Scientist: What is the starting design, and how does it sit?

Colleague: It is a 74-residue minibinder against a helix-turn-helix domain-containing protein from Lactobacillaceae. All structures and binding effects here are computed predictions, not measurements.

Scientist: The target sequence is: MKIQTLTKEEQRLISFLPAGAERPRSQSELAALLYGNASNENKRKVRKLVNQSILDGAPVGSLHRSYNAGYFLITNEDERLAALQTLRTQSSSLIKRADKLRRTALWTN

The starting binder is: DEPEEGESAEELIEDFEELLEEMIEHLELLEIVIENEPPSDGEREYFQFEINSFKSIIEQITEIIEKAEAAASS

The two are predicted to dock like this:
């Protein structure tokens, strides 16, 4: 209930995030800034760090659009709703992939 | 991105494992959103429905992988 208990690593992540959704910072950029390069392993670390910072109360959102993808600090209701819509779109994509793979597995029984 | 018929059992297992990892990671994020007080009861119900769907699919995929690995090791 008290103030956020963000770790030093989380605070560093927050320091690299722009306020607002106009110019979100990409996963690759954050991986390079935080960990030295944009390897797949470091991008995975960024995703885990973002998730943990949100759990710890940081107002971090994401966008997944062709022209504007990455992470940002949520500053208003419209930005919060955009981040929620991104989650819904990602959910649908994963379910679709799961349906396709499960159908493939049934055929190879 | 679509799996091709005729692929090995090992390739199919790898595809399921990759998908499983992504779904578990996404499920964690969905549960975080619920905990951070979504703005409406409708949004809460929607995300809860997705959480339940993800848990069910994850269980099914986990069983597929376990059966395939057991068959490969016998």
């Amino acid at each position: 209930m008290k103030i956020q208990t963000l770790t030093k690593e989380e605070q560093r992540l927050i320091s690299f995030l722009p306020a607002g959704a106009e110019r979100p910072r990409s996963q690759s950029e954050l991986a390079a800034l935080l960990y030295g390069n944009a390897s797949n392993e470091n991008k995975r670390k960024v995703r885990k760090l973002v998730n943990q910072s949100i759990l710890d109360g940081a107002p971090v959102g994401s966008l997944h659009r062709s022209y504007n993808a990455g992470y940002f600090l949520i500053t208003n209701e419209d930005e919060r709703l955009a981040a929620l819509q991104t989650l819904r779109t990602q959910s649908s994509s994963l379910i679709k992939r799961a349906d396709k793979l499960r159908r493939t597995a049934l055929w190879t029984n | 991105d679509e799996p091709e018929e005729g692929e090995s059992a090992e390739e199919l297992i790898e595809d399921f494992e990759e998908l499983l990892e992504e779904m578990i990671e996404h499920l964690e994020l969905l549960e975080i959103v619920i905990e951070n007080e979504p703005p409406s009861d409708g949004e809460r119900e929607y995300f809860q429905f997705e959480i339940n769907s993800f848990k069910s699919i994850i269980e099914q995929i986990t069983e597929i992988i376990e059966k395939a690995e057991a068959a490969a090791s016998s």

Colleague: Two binder helices lie against a mostly helical surface. On the first, F16, L19, M23 and H26 follow the target's helix from A105 back to L87, while L29 and I32 lie around target N51. Binder E21, E22 and E25 form salt bridges with target R44, R97 and R47, respectively. The second helix sets F47 and F54 against the target's L84 to I95 stretch. This design is the current lead.

Scientist: Would D to Q at position 15 leave the binder binding any differently?

Colleague: No, essentially no differently, the predictions say. Both side chains rest against target L101, a nonpolar neighbor that probably has little use for the charge. Binder H26 loses its hydrogen bond to the target's S91 backbone at no evident cost. The current lead stays.

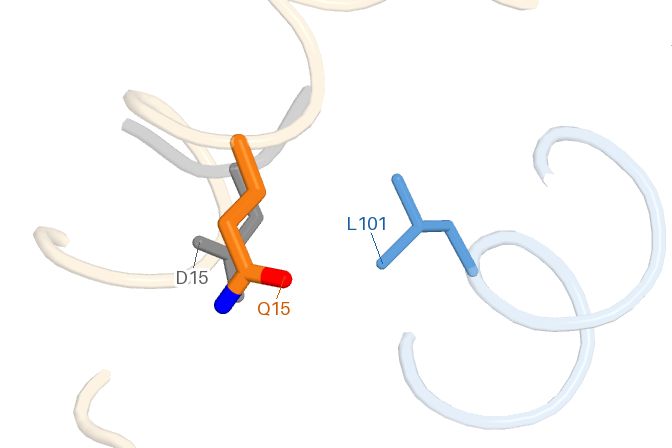
D to Q at position 15 beside target L101, with the old side chain gray, the new one orange and target residues blue. Throughout, dashed lines are the polar contacts of just the one model drawn; the text goes by what most predictions agree on, which may be fewer bonds.

Scientist: Quick sanity check on M to R at position 23: gain, loss, or wash?

Colleague: A large predicted loss. Binder M23 lies against target L94, and with arginine the complex can't be modelled reliably. A plausible inference is that a positive charge sits badly in this hydrophobic contact, on an arginine-rich surface. M23 stays.

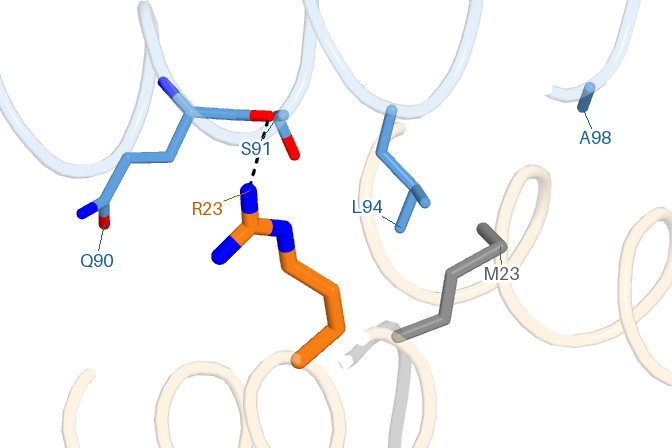
M to R at position 23, with target Q90, S91, L94 and A98.

Scientist: Which way does affinity shift with E to L at position 5 plus L to F at position 19?

Colleague: Downward, in the predictions. Position 5, in a loop, makes no lasting contact either way. F19 keeps the leucine's contacts with target R97, A98 and L101 and adds L94, but binder L12 and D15 lose their hold. The ring may push that end of the helix away, though neither mutation is tested alone. Both are dropped.

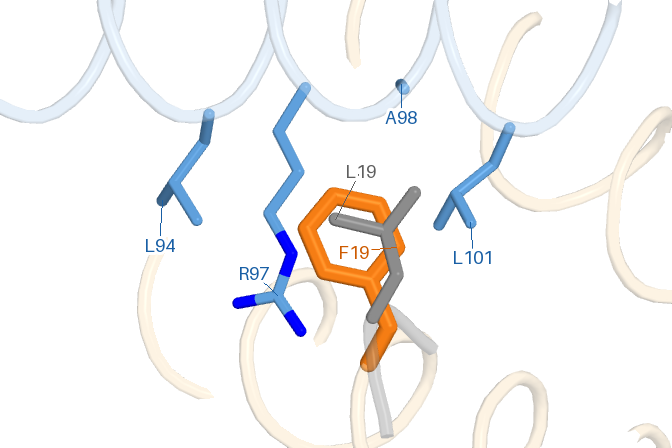
L to F at position 19, with target L94, R97, A98 and L101.

Scientist: Is binding gained or reduced with L to V at position 12 and E to D at position 35?

Colleague: Neither; predicted binding is about unchanged. The shorter side chains give up L12's contact with target A105 and E35's faint brush with target L55, so those contacts seem to contribute little. The current lead stands.

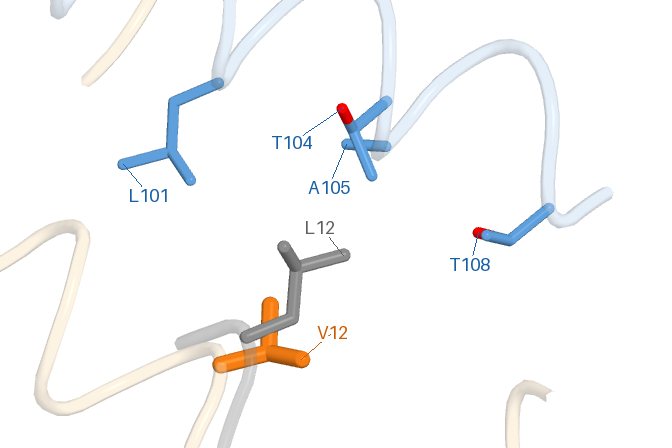
L to V at position 12, with target L101, T104, A105 and T108.

Scientist: Does L to F at position 29 bring stronger binding than the current lead's?

Colleague: No, modelled binding weakens sharply. The leucine fits between target N51 and L87. Phenylalanine keeps L87 but trades N51 for I54, and binder N36 loses its hydrogen bond to the target's I54 backbone. The space may be too tight for a rigid ring, so L29 remains.

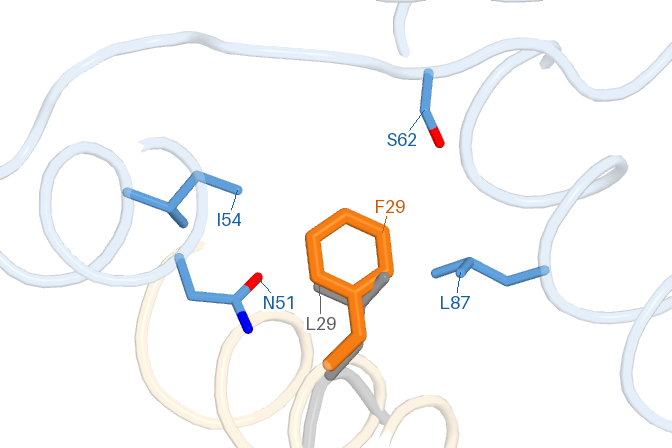
L to F at position 29, with target N51, I54, S62 and L87.

Scientist: Do E to R at position 22 and I to K at position 61 damage binding?

Colleague: They do; predicted binding suffers badly. Binder E22's salt bridge with target R97 gives way to an arginine close to target R47 and R97. K61 meets target A98 more fully than the isoleucine does, but brings its charge near target R102. Binder N36 and E50 also lose hydrogen bonds. Repulsion is the likely cause, though the blame can't be divided. Neither is kept.

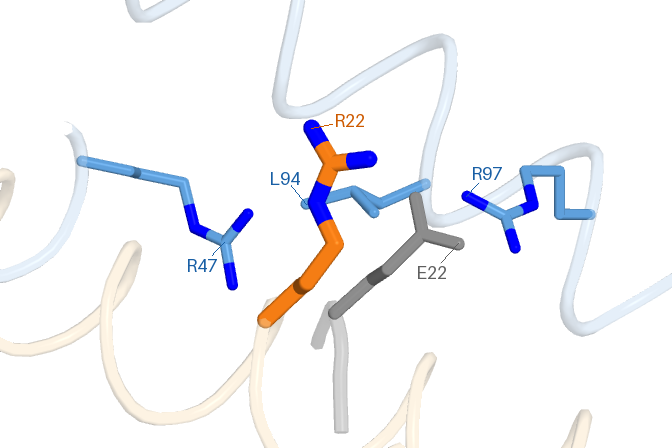
E to R at position 22, with target R47, L94 and R97.

Scientist: Would E to D at both positions 5 and 43 make the binder bind any differently?

Colleague: Yes, it is expected to bind more weakly. Position 5 still has no stable contact, D43 loses the glutamate's light touch on target L84 and L81, and binder H26 loses its bond to the target's S91 backbone. Such small changes don't really explain the result. The current lead holds.

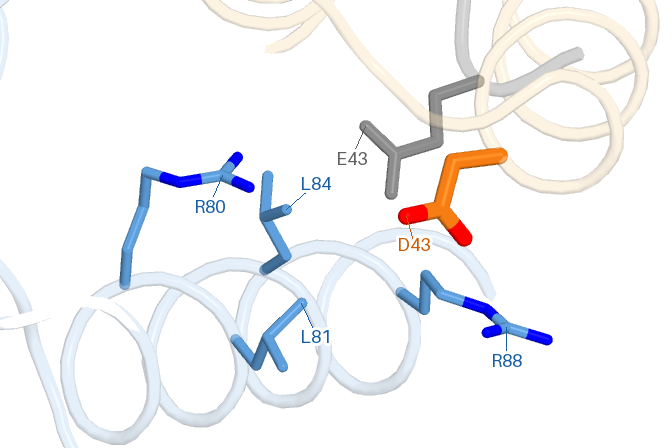
E to D at position 43, with target R80, L81, L84 and R88.

Scientist: E to N at position 5 with F to Y at position 54: gain, loss, or wash?

Colleague: A heavy predicted loss, with no trustworthy placement of the binder. F54 ordinarily nestles against target S91, L94 and I95, while E5 has no regular partner. Tyrosine's hydroxyl may lack room or a hydrogen-bond partner there, but this variant doesn't isolate it. Both are discarded.

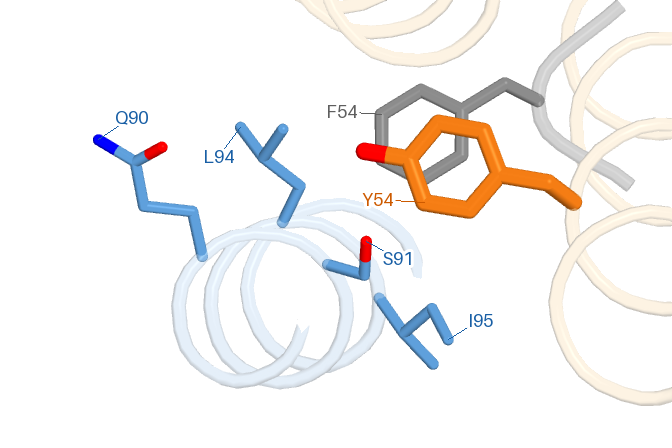
F to Y at position 54, with target Q90, S91, L94 and I95.

Scientist: Predict the direction in which I to Y at position 32 shifts affinity.

Colleague: Upward; computed affinity rises a lot. Tyrosine gives up the isoleucine's contact with target N51 but keeps I54 and L55, whose hydrophobic side chains plausibly suit a broad ring. Binder E28 now reaches target L55, L29 reaches target I54, and E21 adds a salt bridge with target K48. That apparently outweighs losing binder N36's hydrogen bond. This variant becomes the current lead.

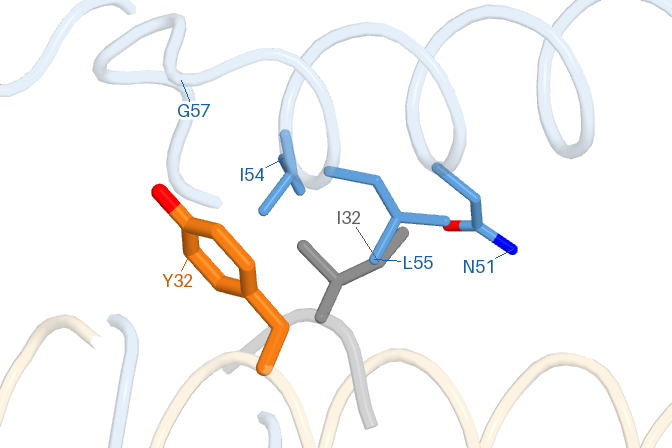
I to Y at position 32, with target N51, I54, L55 and G57.

Scientist: Is binding gained or reduced with E to I at position 25 and F to V at position 47?

Colleague: Greatly reduced, by prediction. I25 touches target N51 but can't replace the glutamate's salt bridges with target R47 and K48. Binder F47 covers target L84 and R88, whereas valine only grazes R88. Binder E21's bridge to target R44 goes too. Lost charge pairing, lost packing or both could be responsible, and neither mutation goes forward.

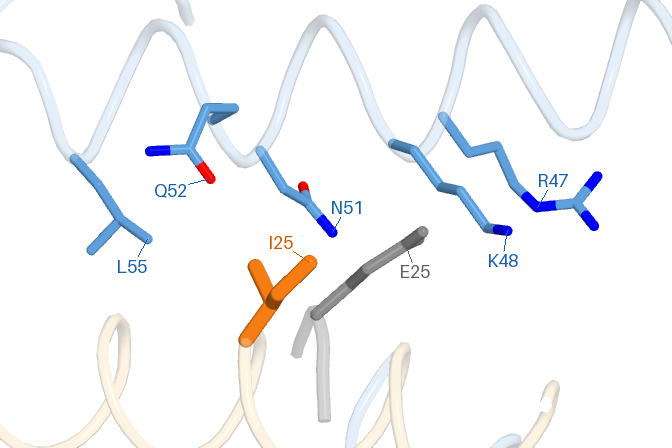
E to I at position 25, with target R47, K48, N51, Q52 and L55.

Scientist: Do E to Q at position 22 and E to D at position 50 bring about stronger binding?

Colleague: Yes, stronger binding is predicted. Q22 replaces the salt bridge to target R97 with a hydrogen bond and leans against target R47. D50 keeps the hydrogen bond to target S91 and adds a salt bridge with target R88, perhaps because the shorter acid places its charge better. Binder E37 also gains a backbone hydrogen bond with target R80. The credit belongs to the pair, and both join Y32 in the current lead.

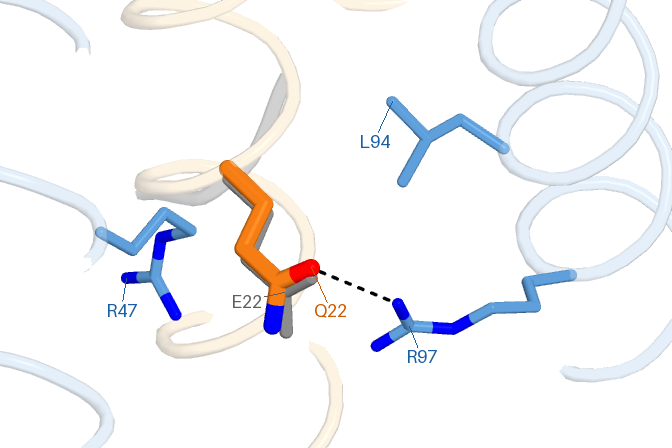
E to Q at position 22, with target R47, L94 and R97.

Scientist: Assess whether H to M at position 26 plus A to K at position 68 damages binding.

Colleague: It doesn't; modelled binding is stable. Methionine keeps the histidine's contacts with target L87, Q90 and L94 but loses its hydrogen bonds, and binder D50 lets go of target S91. Meanwhile K68, where alanine has no partner, bonds to the target's T108 backbone, and binder E25 bonds to target N51. Gains and losses may cancel. The current lead is retained.

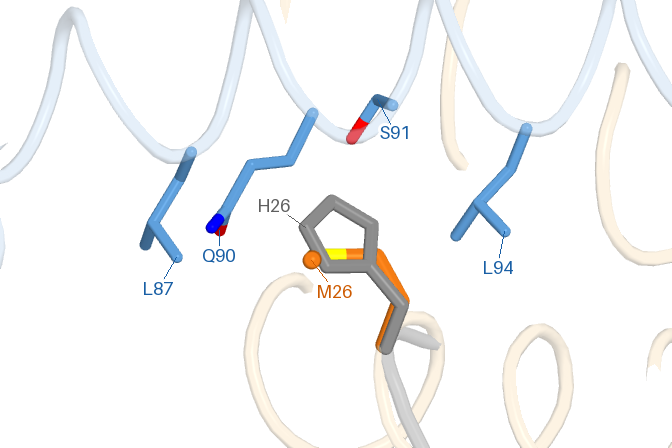
H to M at position 26, with target L87, Q90, S91 and L94.

Scientist: Would M to L at position 23 and L to D at position 30 change how it binds?

Colleague: Yes, it binds far more weakly in the predictions. L23 still meets target L94. Binder L30 only skims target L87 and S91; aspartate hydrogen-bonds to S91, but binder D50 loses its own bond there, and E37 loses target R80. Burying an acid near D50 may be costly, though L23 can't be cleared. Both are set aside.

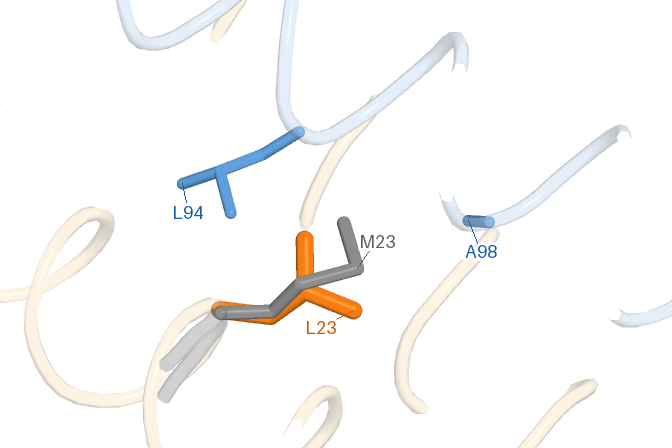
M to L at position 23, with target L94 and A98.

Scientist: Gain, loss, or wash for F to I at position 54?

Colleague: A predicted wash. Isoleucine keeps target S91 but loses L94 and I95, while binder H26 regains its bond to the target's S91 backbone and V33 meets target L87. So the ring seems dispensable when a smaller nonpolar group replaces it. The current lead keeps F54.

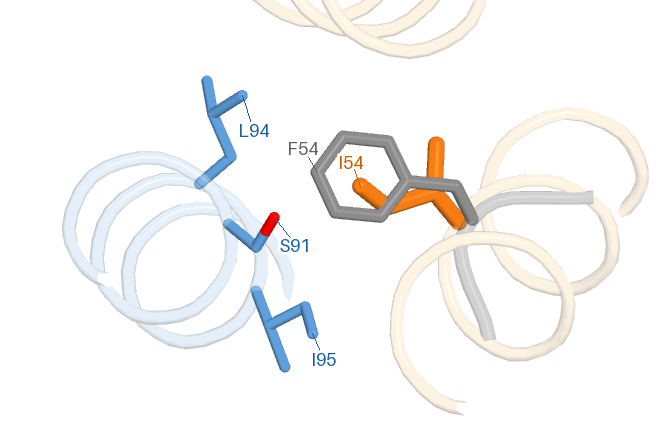
F to I at position 54, with target S91, L94 and I95.

Scientist: Which way does F to L at position 16 move affinity?

Colleague: Neither way; computed affinity is about the same. Leucine holds on to target L101 but not R102 or A105, and binder V33 again picks up target L87. A smaller hydrophobic side chain appears sufficient, but offers no advantage, so F16 stays.

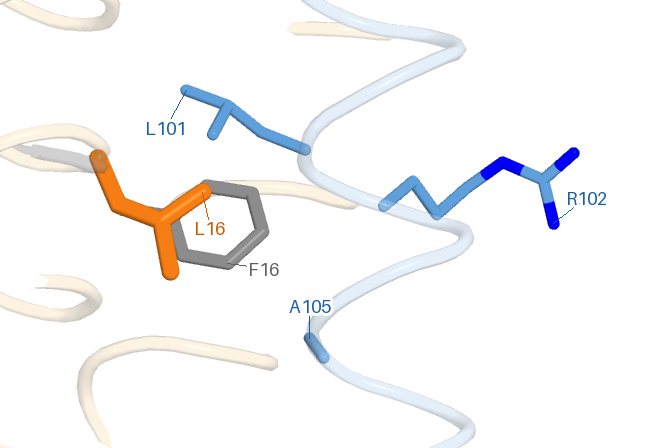
F to L at position 16, with target L101, R102 and A105.

Scientist: Is binding gained or reduced with F to E at position 16 and D to E at position 50?

Colleague: Reduced, and the predicted drop is large. E16 touches only target L101, as leucine does, but puts a charge against it. E50 keeps the hydrogen bond to target S91 and loses the R88 bridge, while binder F47 loses target L87. Either mutation could contribute, and neither is kept.

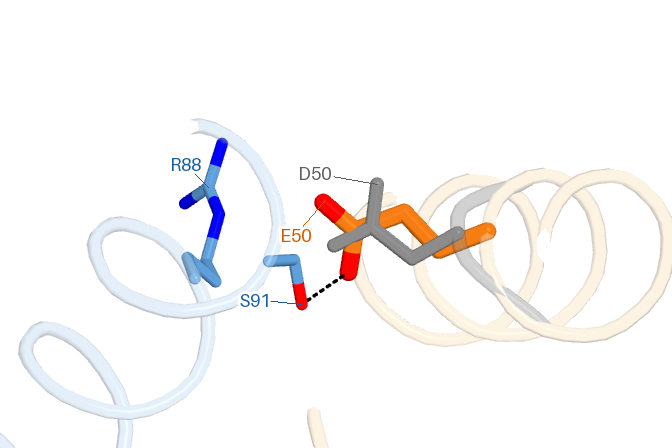
D to E at position 50, with target R88 and S91.

Scientist: Which design is best overall?

Colleague: The one carrying Q22, Y32 and D50. It is predicted to bind far better than the start, with a confidently modelled interface.

Its sequence is: DEPEEGESAEELIEDFEELLEQMIEHLELLEYVIENEPPSDGEREYFQFDINSFKSIIEQITEIIEKAEAAASS

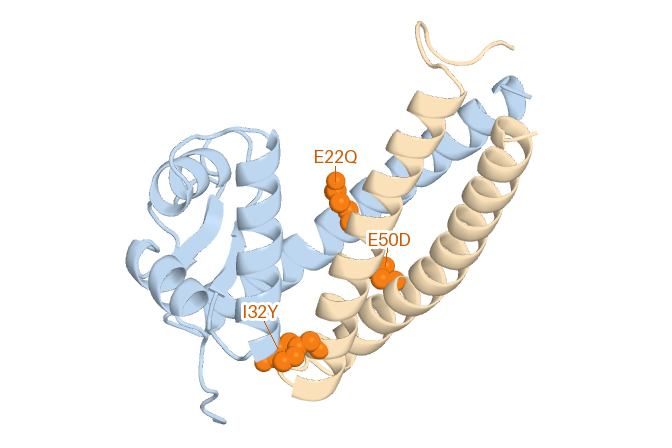
The whole final complex, with the target pale blue, the binder pale orange and the side chains that differ from the start as orange spheres.

Scientist: So what does this target want from a binder?

Colleague: The predictions favor nonpolar side chains along the target's L84 to L101 stretch, supplied by binder F16, L19, M23, F47 and F54, with room for smaller ones at 16 and 54. They favor leucine at 29 and, most clearly, tyrosine at 32 against target I54 and L55. Around that core they favor acids at 21 and 25 facing the target's R44, R47 and K48 patch, and the pairing of Q22 near target R97 with D50 at target R88 and S91.

They argue against arginine at 23 and phenylalanine at 29. With less certainty, since these mutations come in pairs, they disfavor positive charges at 22 and 61, acids at 16 and 30, larger side chains at 19 and 54, and giving up E25 and F47.